# Interface chemistry of a minibinder against an NmrA-like protein

The target was an NmrA-like family protein, or possibly one domain of it. Its site combined loops and short helical stretches, with nonpolar residues bordered by many charged ones. The binder was a 64-residue minibinder with three helices. All structures and outcomes here were computed, and none was tested experimentally.

Target sequence: MNVLIAGSHGQVGRHATRILAESDHGARGMVRAESQSPDITDLGAEPVVADLTGDVSHAVEGIDAIIFAAGSGGEDVWGVDRDGAITLIEAAEAEGIERFVMLSSINADRPENSPEALREYLRAKAEADEDLRESDLTHTIVRPGPLTNEDGTGRIRTGTDLERDDVEIPREDVARTLVAALGAESTYGETFELAAGDESIEEALQAPLDG

Starting binder sequence: MAEPGDIEYVFRRFLELKNRERAEAGLPPLTDEEMAEALAEDWKRAGFNVDFYRETAARVLASR

Here is the predicted structure of the unmutated complex.
């Protein structure tokens, strides 16, 4: 598949870009500024300059699937984390792209029962997730727990309501999961929480999600 | 910025807003110890790992 990664220069996104570039998939990495393009080329992917707050139609030409891993770091959750996702969902529909994998967050299903510090961010992600579910796209929504920078282990666990006291996960394993979800039919139309665990990514994604 | 610091950046902005609110109410800003405890309590109330939060809060406070 030819895959567009929104947020390709971010810490999850750069792992996803590298993993795709090392695979049989084609990788197109969206960057906000031309100065970031060499970093995407160095990962082995094709850069494209597009701003999620503007027109992205050129970025989706010839694309088969999208991974949305973009975020504002809390600076513009409504403009980037929500509206940027909605913009790309609409561009995918207009181009006839069917596959869309969303990097969301644990607790996006319950923003008001979440840490106060994260509520606005979680509301924005909740709205983006709902827009994706209402779209015509074949979606997968991945909700990882708190992200760490340790090397990935390739071992995860998934669920619909994981215990919150042990849900941290390396960014590299989140990226591996996002890429693996692209062709994992068991994840089509599904939302799941993601944490470090003891199963291979292939095994964890094949688990029944018909809860 | 988004990384690694989505949570760390959001925490820093939350603490800045909380201190603005306190100033408008005529209250002193939070001390570093009070900030760390407020973050830990906020996270613990939702069932998350308190020890992880204390490390995250320490990084946020050290970056000021």
């Amino acid at each position: 598949m030819n895959v567009l990664i929104a947020g390709s220069h971010g810490q999850v996104g750069r792992h996803a870009t590298r993993i795709l570039a090392e695979s049989d998939h084609g990788a197109r990495g969206m960057v906000r500024a031309e100065s970031q393009s060499p970093d995407i080329t160095d990962l082995g992917a094709e850069p494209v300059v597009a701003d999620l707050t503007g027109d992205v139609s050129h970025a989706v030409e010839g694309i088969d699937a999208i991974i949305f891993a973009a975020g504002s770091g809390g600076e513009d959750v409504w403009g980037v984390d929500r509206d940027g996702a909605i913009t790309l969902i609409e561009a995918a529909e207009a181009e006839g792209i069917e596959r869309f994998v969303m990097l969301s967050s644990i607790n996006a299903d319950r923003p008001e029962n979440s840490p106060e510090a994260l509520r606005e961010y979680l509301r924005a992600k909740a709205e983006a997730d709902e827009d994706l579910r209402e779209s015509d796209l074949t979606h997968t929504i991945v909700r990882p727990g708190p992200l760490t920078n340790e090397d990935g282990t390739g071992r995860i666990r998934t669920g619909t309501d994981l215990e919150r006291d042990d849900v941290e996960i390396p960014r590299e394993d989140v990226a591996r999961t996002l890429v693996a979800a692209l062709g994992a039919e068991s994840t089509y139309g599904e939302t799941f929480e993601l944490a470090a665990g003891d199963e291979s990514i292939e095994e964890a994604l094949q688990a029944p999600l018909d809860g | 910025m988004a990384e690694p610091g989505d949570i760390e950046y959001v925490f820093r902005r939350f603490l800045e807003l909380k201190n603005r609110e306190r100033a408008e109410a005529g209250l002193p800003p939070l001390t570093d110890e009070e900030m760390a405890e407020a973050l830990a309590e906020d996270w613990k109330r939702a069932g998350f790992n308190v020890d992880f939060y204390r490390e995250t809060a320490a990084r946020v406070l050290a970056s000021r």

Initially, binder Phe48 lay among target Ile106, Asn107, Pro115, Pro146, Arg164 and Val167. Helices 1 and 2 of the binder met the target stretch from Ser114 to Leu118, and binder Glu3 paired with target Arg171. Each design was made from, and compared with, the best one so far, called the baseline.

## Helices 1 and 3

The first design combined L15F in helix 1 with D51E in helix 3, and predicted affinity was essentially unchanged. Neither position touched the target consistently before or after, which may explain why larger side chains were tolerated. The starting binder remained the baseline.

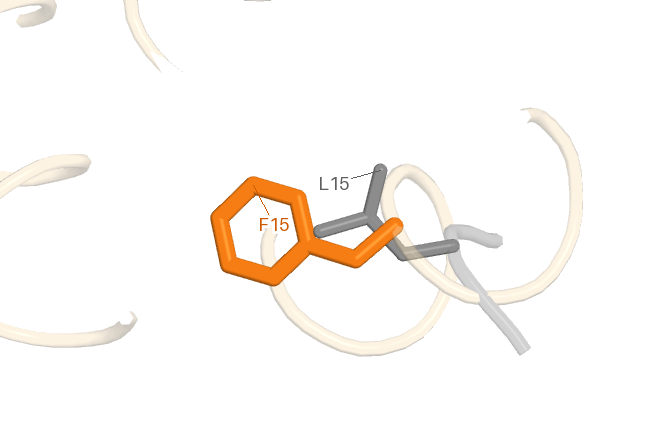
L15F, with no target residue near enough to draw; close-ups show old side chains in gray, new ones in orange and target residues in blue. Dashes in these pictures mark polar contacts in a single prediction; the text goes by what most predictions agree on, which may be fewer bonds.

F14Y, in helix 1, performed on a par with the baseline in silico. Tyrosine rested against target Glu116 and Ala117 just as phenylalanine had, and its hydroxyl found no hydrogen-bond partner on the target. Phe14 was retained.

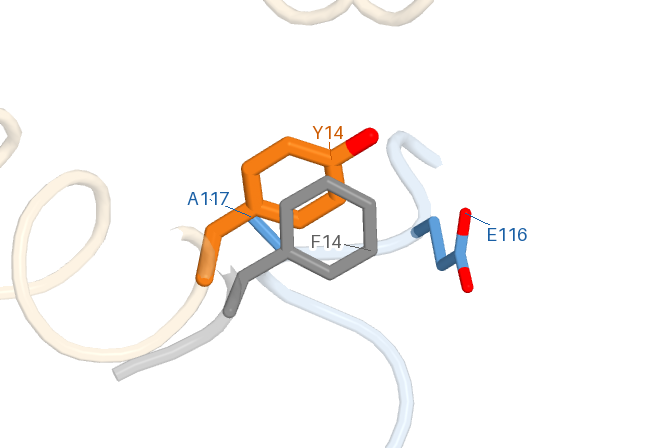
F14Y beside target Glu116 and Ala117.

With F52R, in helix 3, predicted affinity increased. Phenylalanine had lain against target Pro146, Thr148 and Glu168, whereas arginine formed salt bridges with Asp166 and Glu168. A long, positively charged side chain appeared to suit this acidic edge better than an aromatic ring. This design became the baseline.

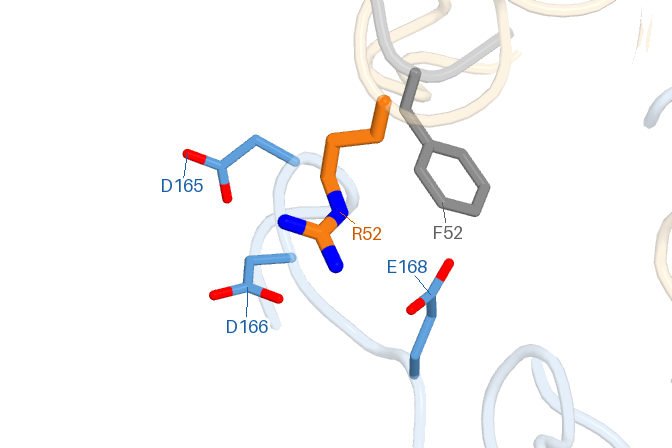
F52R near target Asp165, Asp166 and Glu168, with the old binder overlaid on the new pose.

The design pairing D51E with R59E outperformed that baseline in silico. Both helix 3 positions stayed clear of the target, so direct contacts did not explain the gain, although binder Pro4 newly touched target Gly74. D51E had earlier been neutral alongside L15F, but neither mutation was tried alone. Both were carried forward.

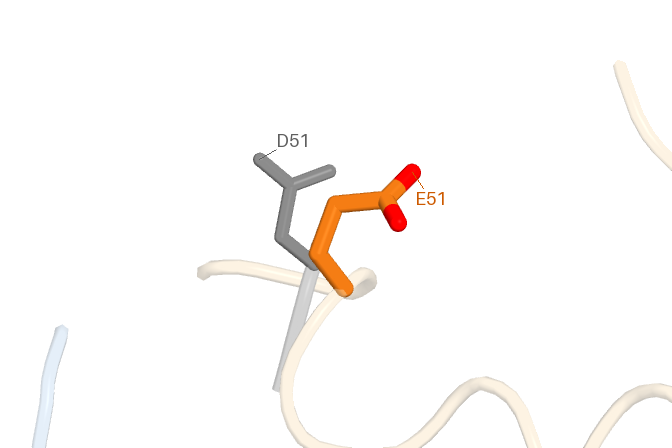
D51E, with no target residue within drawing range.

## Helix 2 and the N-terminal loop

R45W, in helix 2, sharply decreased predicted affinity. It removed a positive charge from the vicinity of target Arg119 and placed a ring against Asn113, both seemingly helpful, while binder Pro4 lost touch with Gly74. The contacts gave little explanation for so large a decline, and Arg45 was kept.

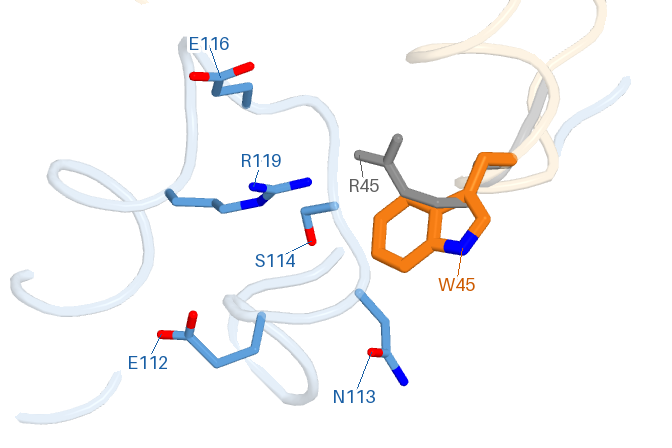
R45W near target Asn113, Ser114, Glu116 and Arg119.

A design carrying G5L in the N-terminal loop and D42S in helix 2 underperformed by a wide margin in silico. Leucine contacted target Leu118 and Pro146, but the backbone hydrogen bond from Gly5 to target Leu147 disappeared. Ser42 kept the hydrogen bond to the backbone of target Glu116 and removed a nearby like charge, yet gave up packing against Pro115 and Glu116. Binder Glu3 and Pro4 also lost contacts. The loop may have needed glycine's small size, although D42S could have contributed. Neither mutation was adopted.

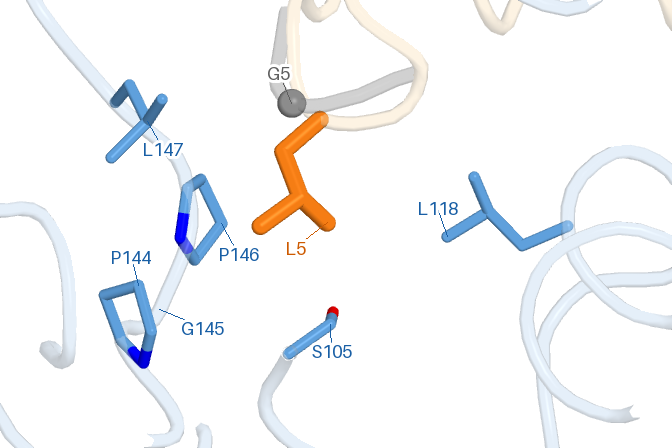
G5L among target Leu118, Pro146 and Leu147.

## The acidic edge and the ends of helix 1

Predicted affinity fell steeply when L17F in helix 1 was combined with R52L. Phe17 retained contact with target Glu116 but not Ala117, and Leu52 lay against Glu168 in place of arginine's salt bridge with Asp166. The binder also shifted on the target. Loss of the charge was a plausible cause, inseparable here from the added bulk at position 17. The baseline stood.

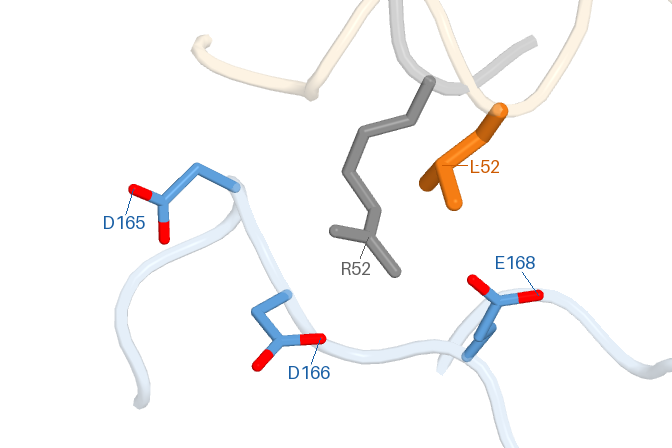
R52L near target Asp165, Asp166 and Glu168.

M1I greatly decreased predicted affinity. The backbone of binder Met1 had hydrogen-bonded to target Gln11, whereas isoleucine made no lasting contact, and the bond from binder Glu3 to Gln11 vanished too. Branching close to the backbone may have disfavored the terminal conformation that reached Gln11. Methionine was retained.

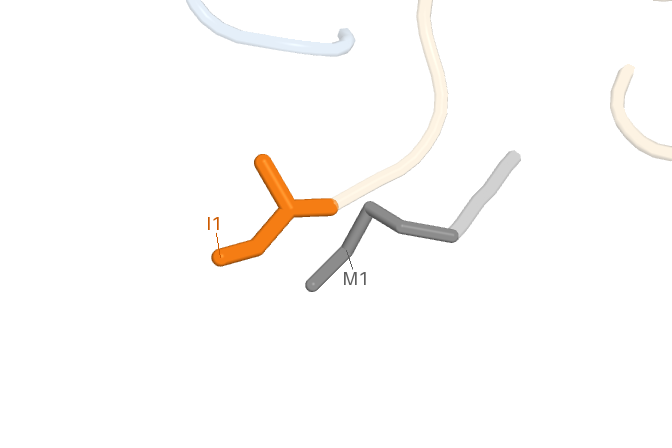
M1I, with no target residue close enough to appear.

The reversion R52F strongly underperformed in silico. The ring settled against target Thr148 and Glu168, and the salt bridge with Asp166 was lost. Additional packing by binder Tyr9, Trp43 and Phe48 did not compensate. This single mutation supported the inference that the acidic edge favored arginine, which stayed.

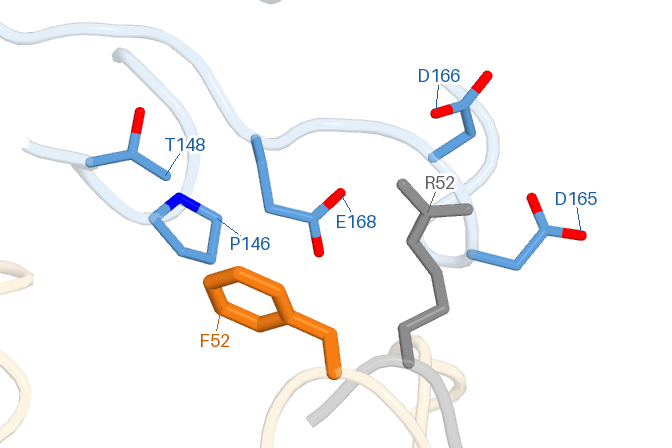
R52F beside target Thr148, Asp166 and Glu168.

D6N, in the N-terminal loop, also brought a large decrease in predicted affinity. Aspartate had formed a salt bridge with target Arg171, which the neutral asparagine only grazed, and binder Glu3 and Pro4 lost contacts as well. Because the two side chains are similar in size, the negative charge was probably what mattered. Asp6 was kept.

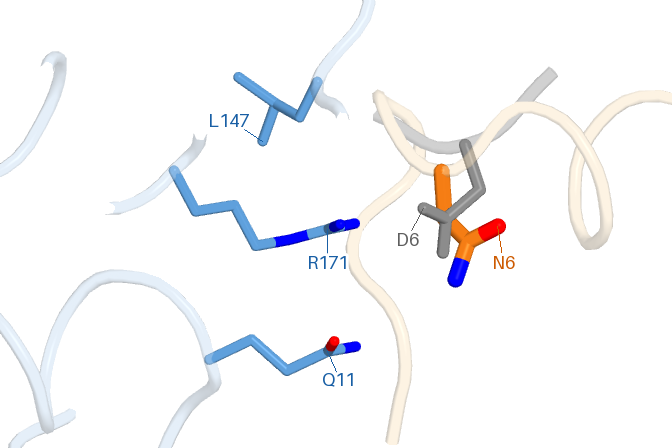
D6N near target Gln11, Leu147 and Arg171.

Together, P4N and R52S underperformed heavily in silico. Binder Pro4 had nestled against target Gly73, Gly74 and Tyr121, but asparagine reached only Tyr121. Serine, short and uncharged, lost the Asp166 salt bridge and scarcely reached Glu168. Either loss could have driven the result, and both mutations were discarded.

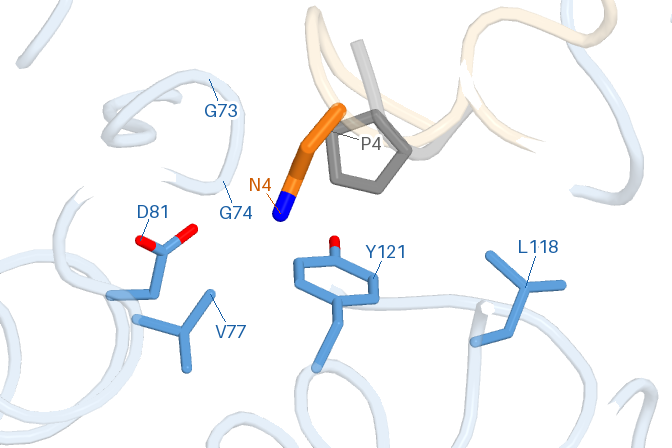
P4N among target Gly73, Gly74, Leu118 and Tyr121.

With R13M and L17A, both in helix 1, predicted affinity dropped substantially. Arg13 had contacted target Ala117, and Leu17 had covered Glu116 and Ala117. In the shifted pose that followed, methionine only brushed Gly73 and Glu75, and alanine made no consistent contact. The helix may have lost its support against the target, though the mutations could not be judged separately. The baseline was unchanged.

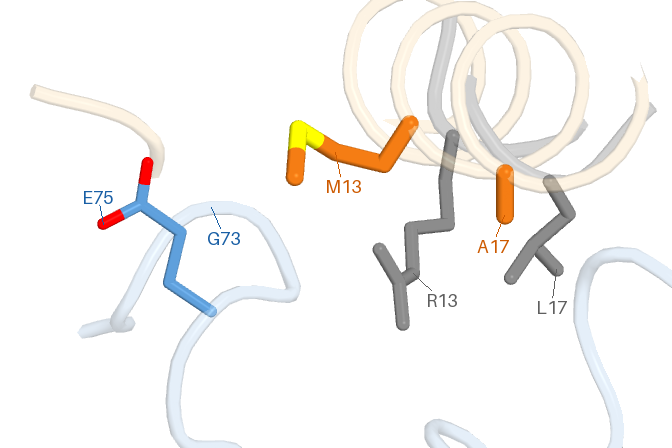
R13M and L17A with target Gly73 and Glu75, the old binder overlaid on the new pose.

## Helix 2, the acidic edge and the N-terminal loop

L39G, in helix 2, produced a large increase in predicted affinity. Neither leucine nor glycine maintained contact with the target, so the effect was presumably indirect. Binder Glu3 gained packing against target Gln11, Tyr9 against Leu118 and Trp43 against Pro146. Some helix 1 contacts with Glu116 and Ala117 lapsed, and binder Arg52 now paired with Glu168 instead of Asp166. Glycine usually destabilizes helices, but removing the leucine may have let these ones settle differently. This design became the baseline.

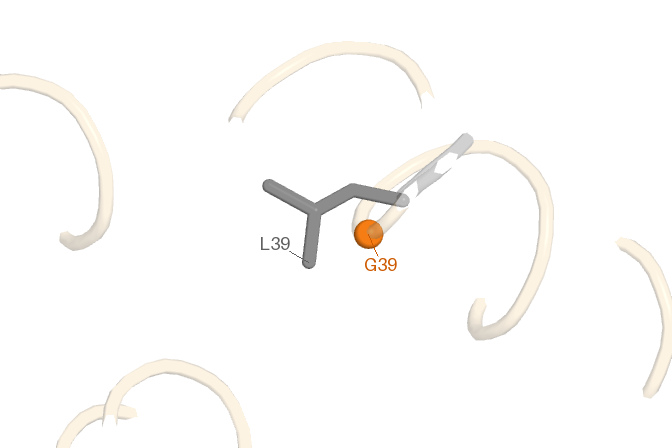
L39G, with no target residue near enough to show.

The combination of Y9S in helix 1 and R52H underperformed the new baseline in silico. Serine lost tyrosine's contacts with target Gly74 and Leu118. Histidine still lay against Glu168, but offered a hydrogen bond in place of a salt bridge, consistent with its being mostly neutral. Either change might have accounted for the decline, and neither was kept.

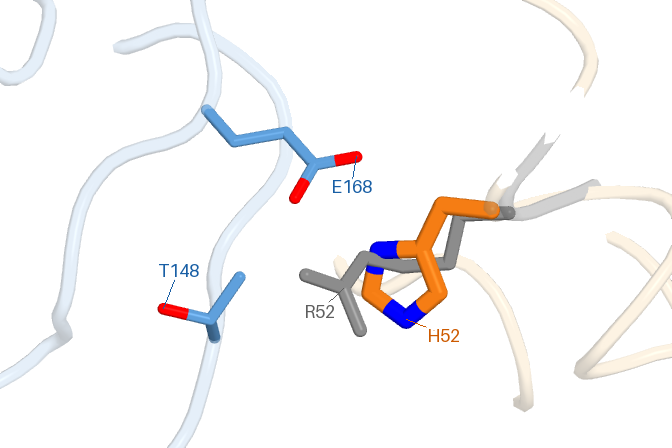
R52H beside target Thr148 and Glu168.

For R52W, predicted affinity decreased greatly. Tryptophan spread across target Pro146, Thr148 and Glu168 but could not form arginine's salt bridge, and distant binder Glu3 lost its interactions with Gln11 and Arg171. As with phenylalanine, aromatic surface seemed a poor substitute for charge. Arg52 remained.

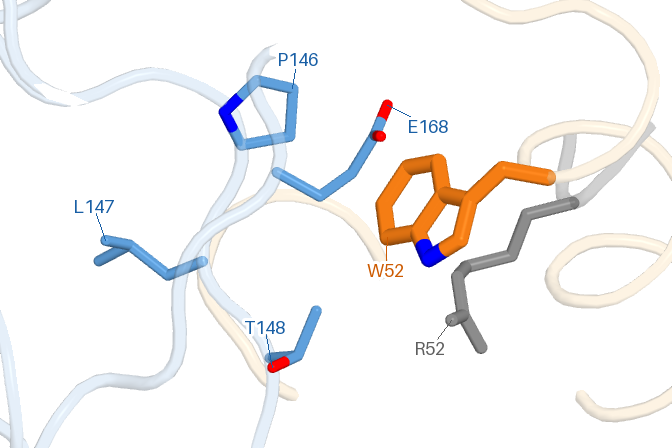
R52W against target Pro146, Thr148 and Glu168.

E3D with P4V, both in the N-terminal loop, decreased predicted affinity. The shorter aspartate preserved the salt bridge with target Arg171 but no longer reached Gln11. Valine kept Gly73 and Tyr121 but lost Gly74, and binder Tyr9 lost its packing. Glutamate's reach, proline's rigidity or both may have mattered, and the mutations were not adopted.

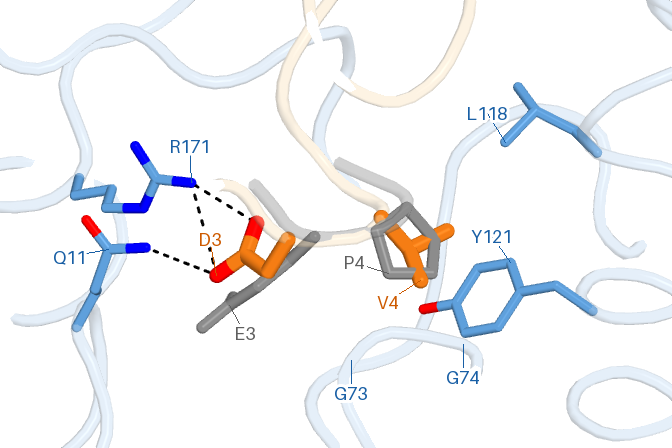
E3D and P4V near target Gln11, Gly73, Gly74, Tyr121 and Arg171.

## The resulting interface

The best design carried L39G, D51E, F52R and R59E. It far outperformed the starting binder in silico, and its interface was predicted with confidence.

Final binder sequence: MAEPGDIEYVFRRFLELKNRERAEAGLPPLTDEEMAEAGAEDWKRAGFNVERYRETAAEVLASR

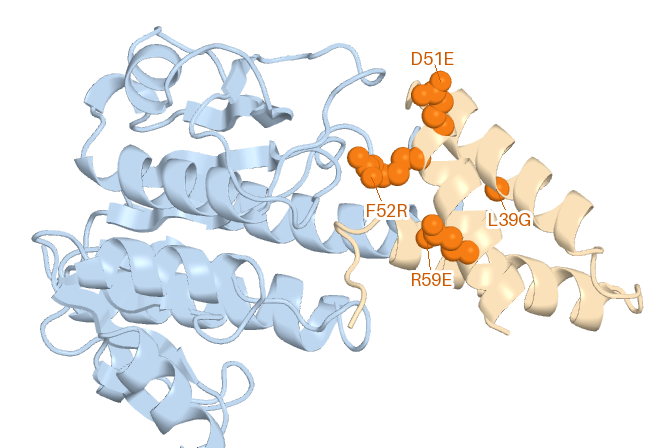
The final complex, with the target in pale blue, the binder in pale orange and side chains differing from the start as orange spheres.

The predictions favored a binder with charged anchors around a nonpolar center. Target Arg171 was met by the acidic binder residues Glu3 and Asp6, and the edge at target Asp166 and Glu168 by the long, basic Arg52. Binder Met1 and Glu3 held target Gln11, Pro4 fitted against Gly73, Gly74 and Tyr121, and Gly5 bonded to the backbone of Leu147. Contacts of this loop were lost in many underperforming designs, even after distant mutations.

In the modelled center, binder Ile7, Tyr9, Val10, Trp43, Ala46 and Phe48 supplied nonpolar surface around target Pro115, Leu118 and Pro146, although of these only Tyr9 was mutated. Binder Arg13 paired with target Glu120, Leu17 lay against Glu116, and Asp42 bonded to its backbone. Away from the interface, the predictions favored glycine at binder position 39 and, jointly, glutamates at 51 and 59. They argued against aromatic rings at 52, tryptophan at 45, isoleucine at 1 and neutralizing Asp6, and, less certainly because the mutations were paired, against bulk at 5 or shorter side chains at 3, 9 and 17.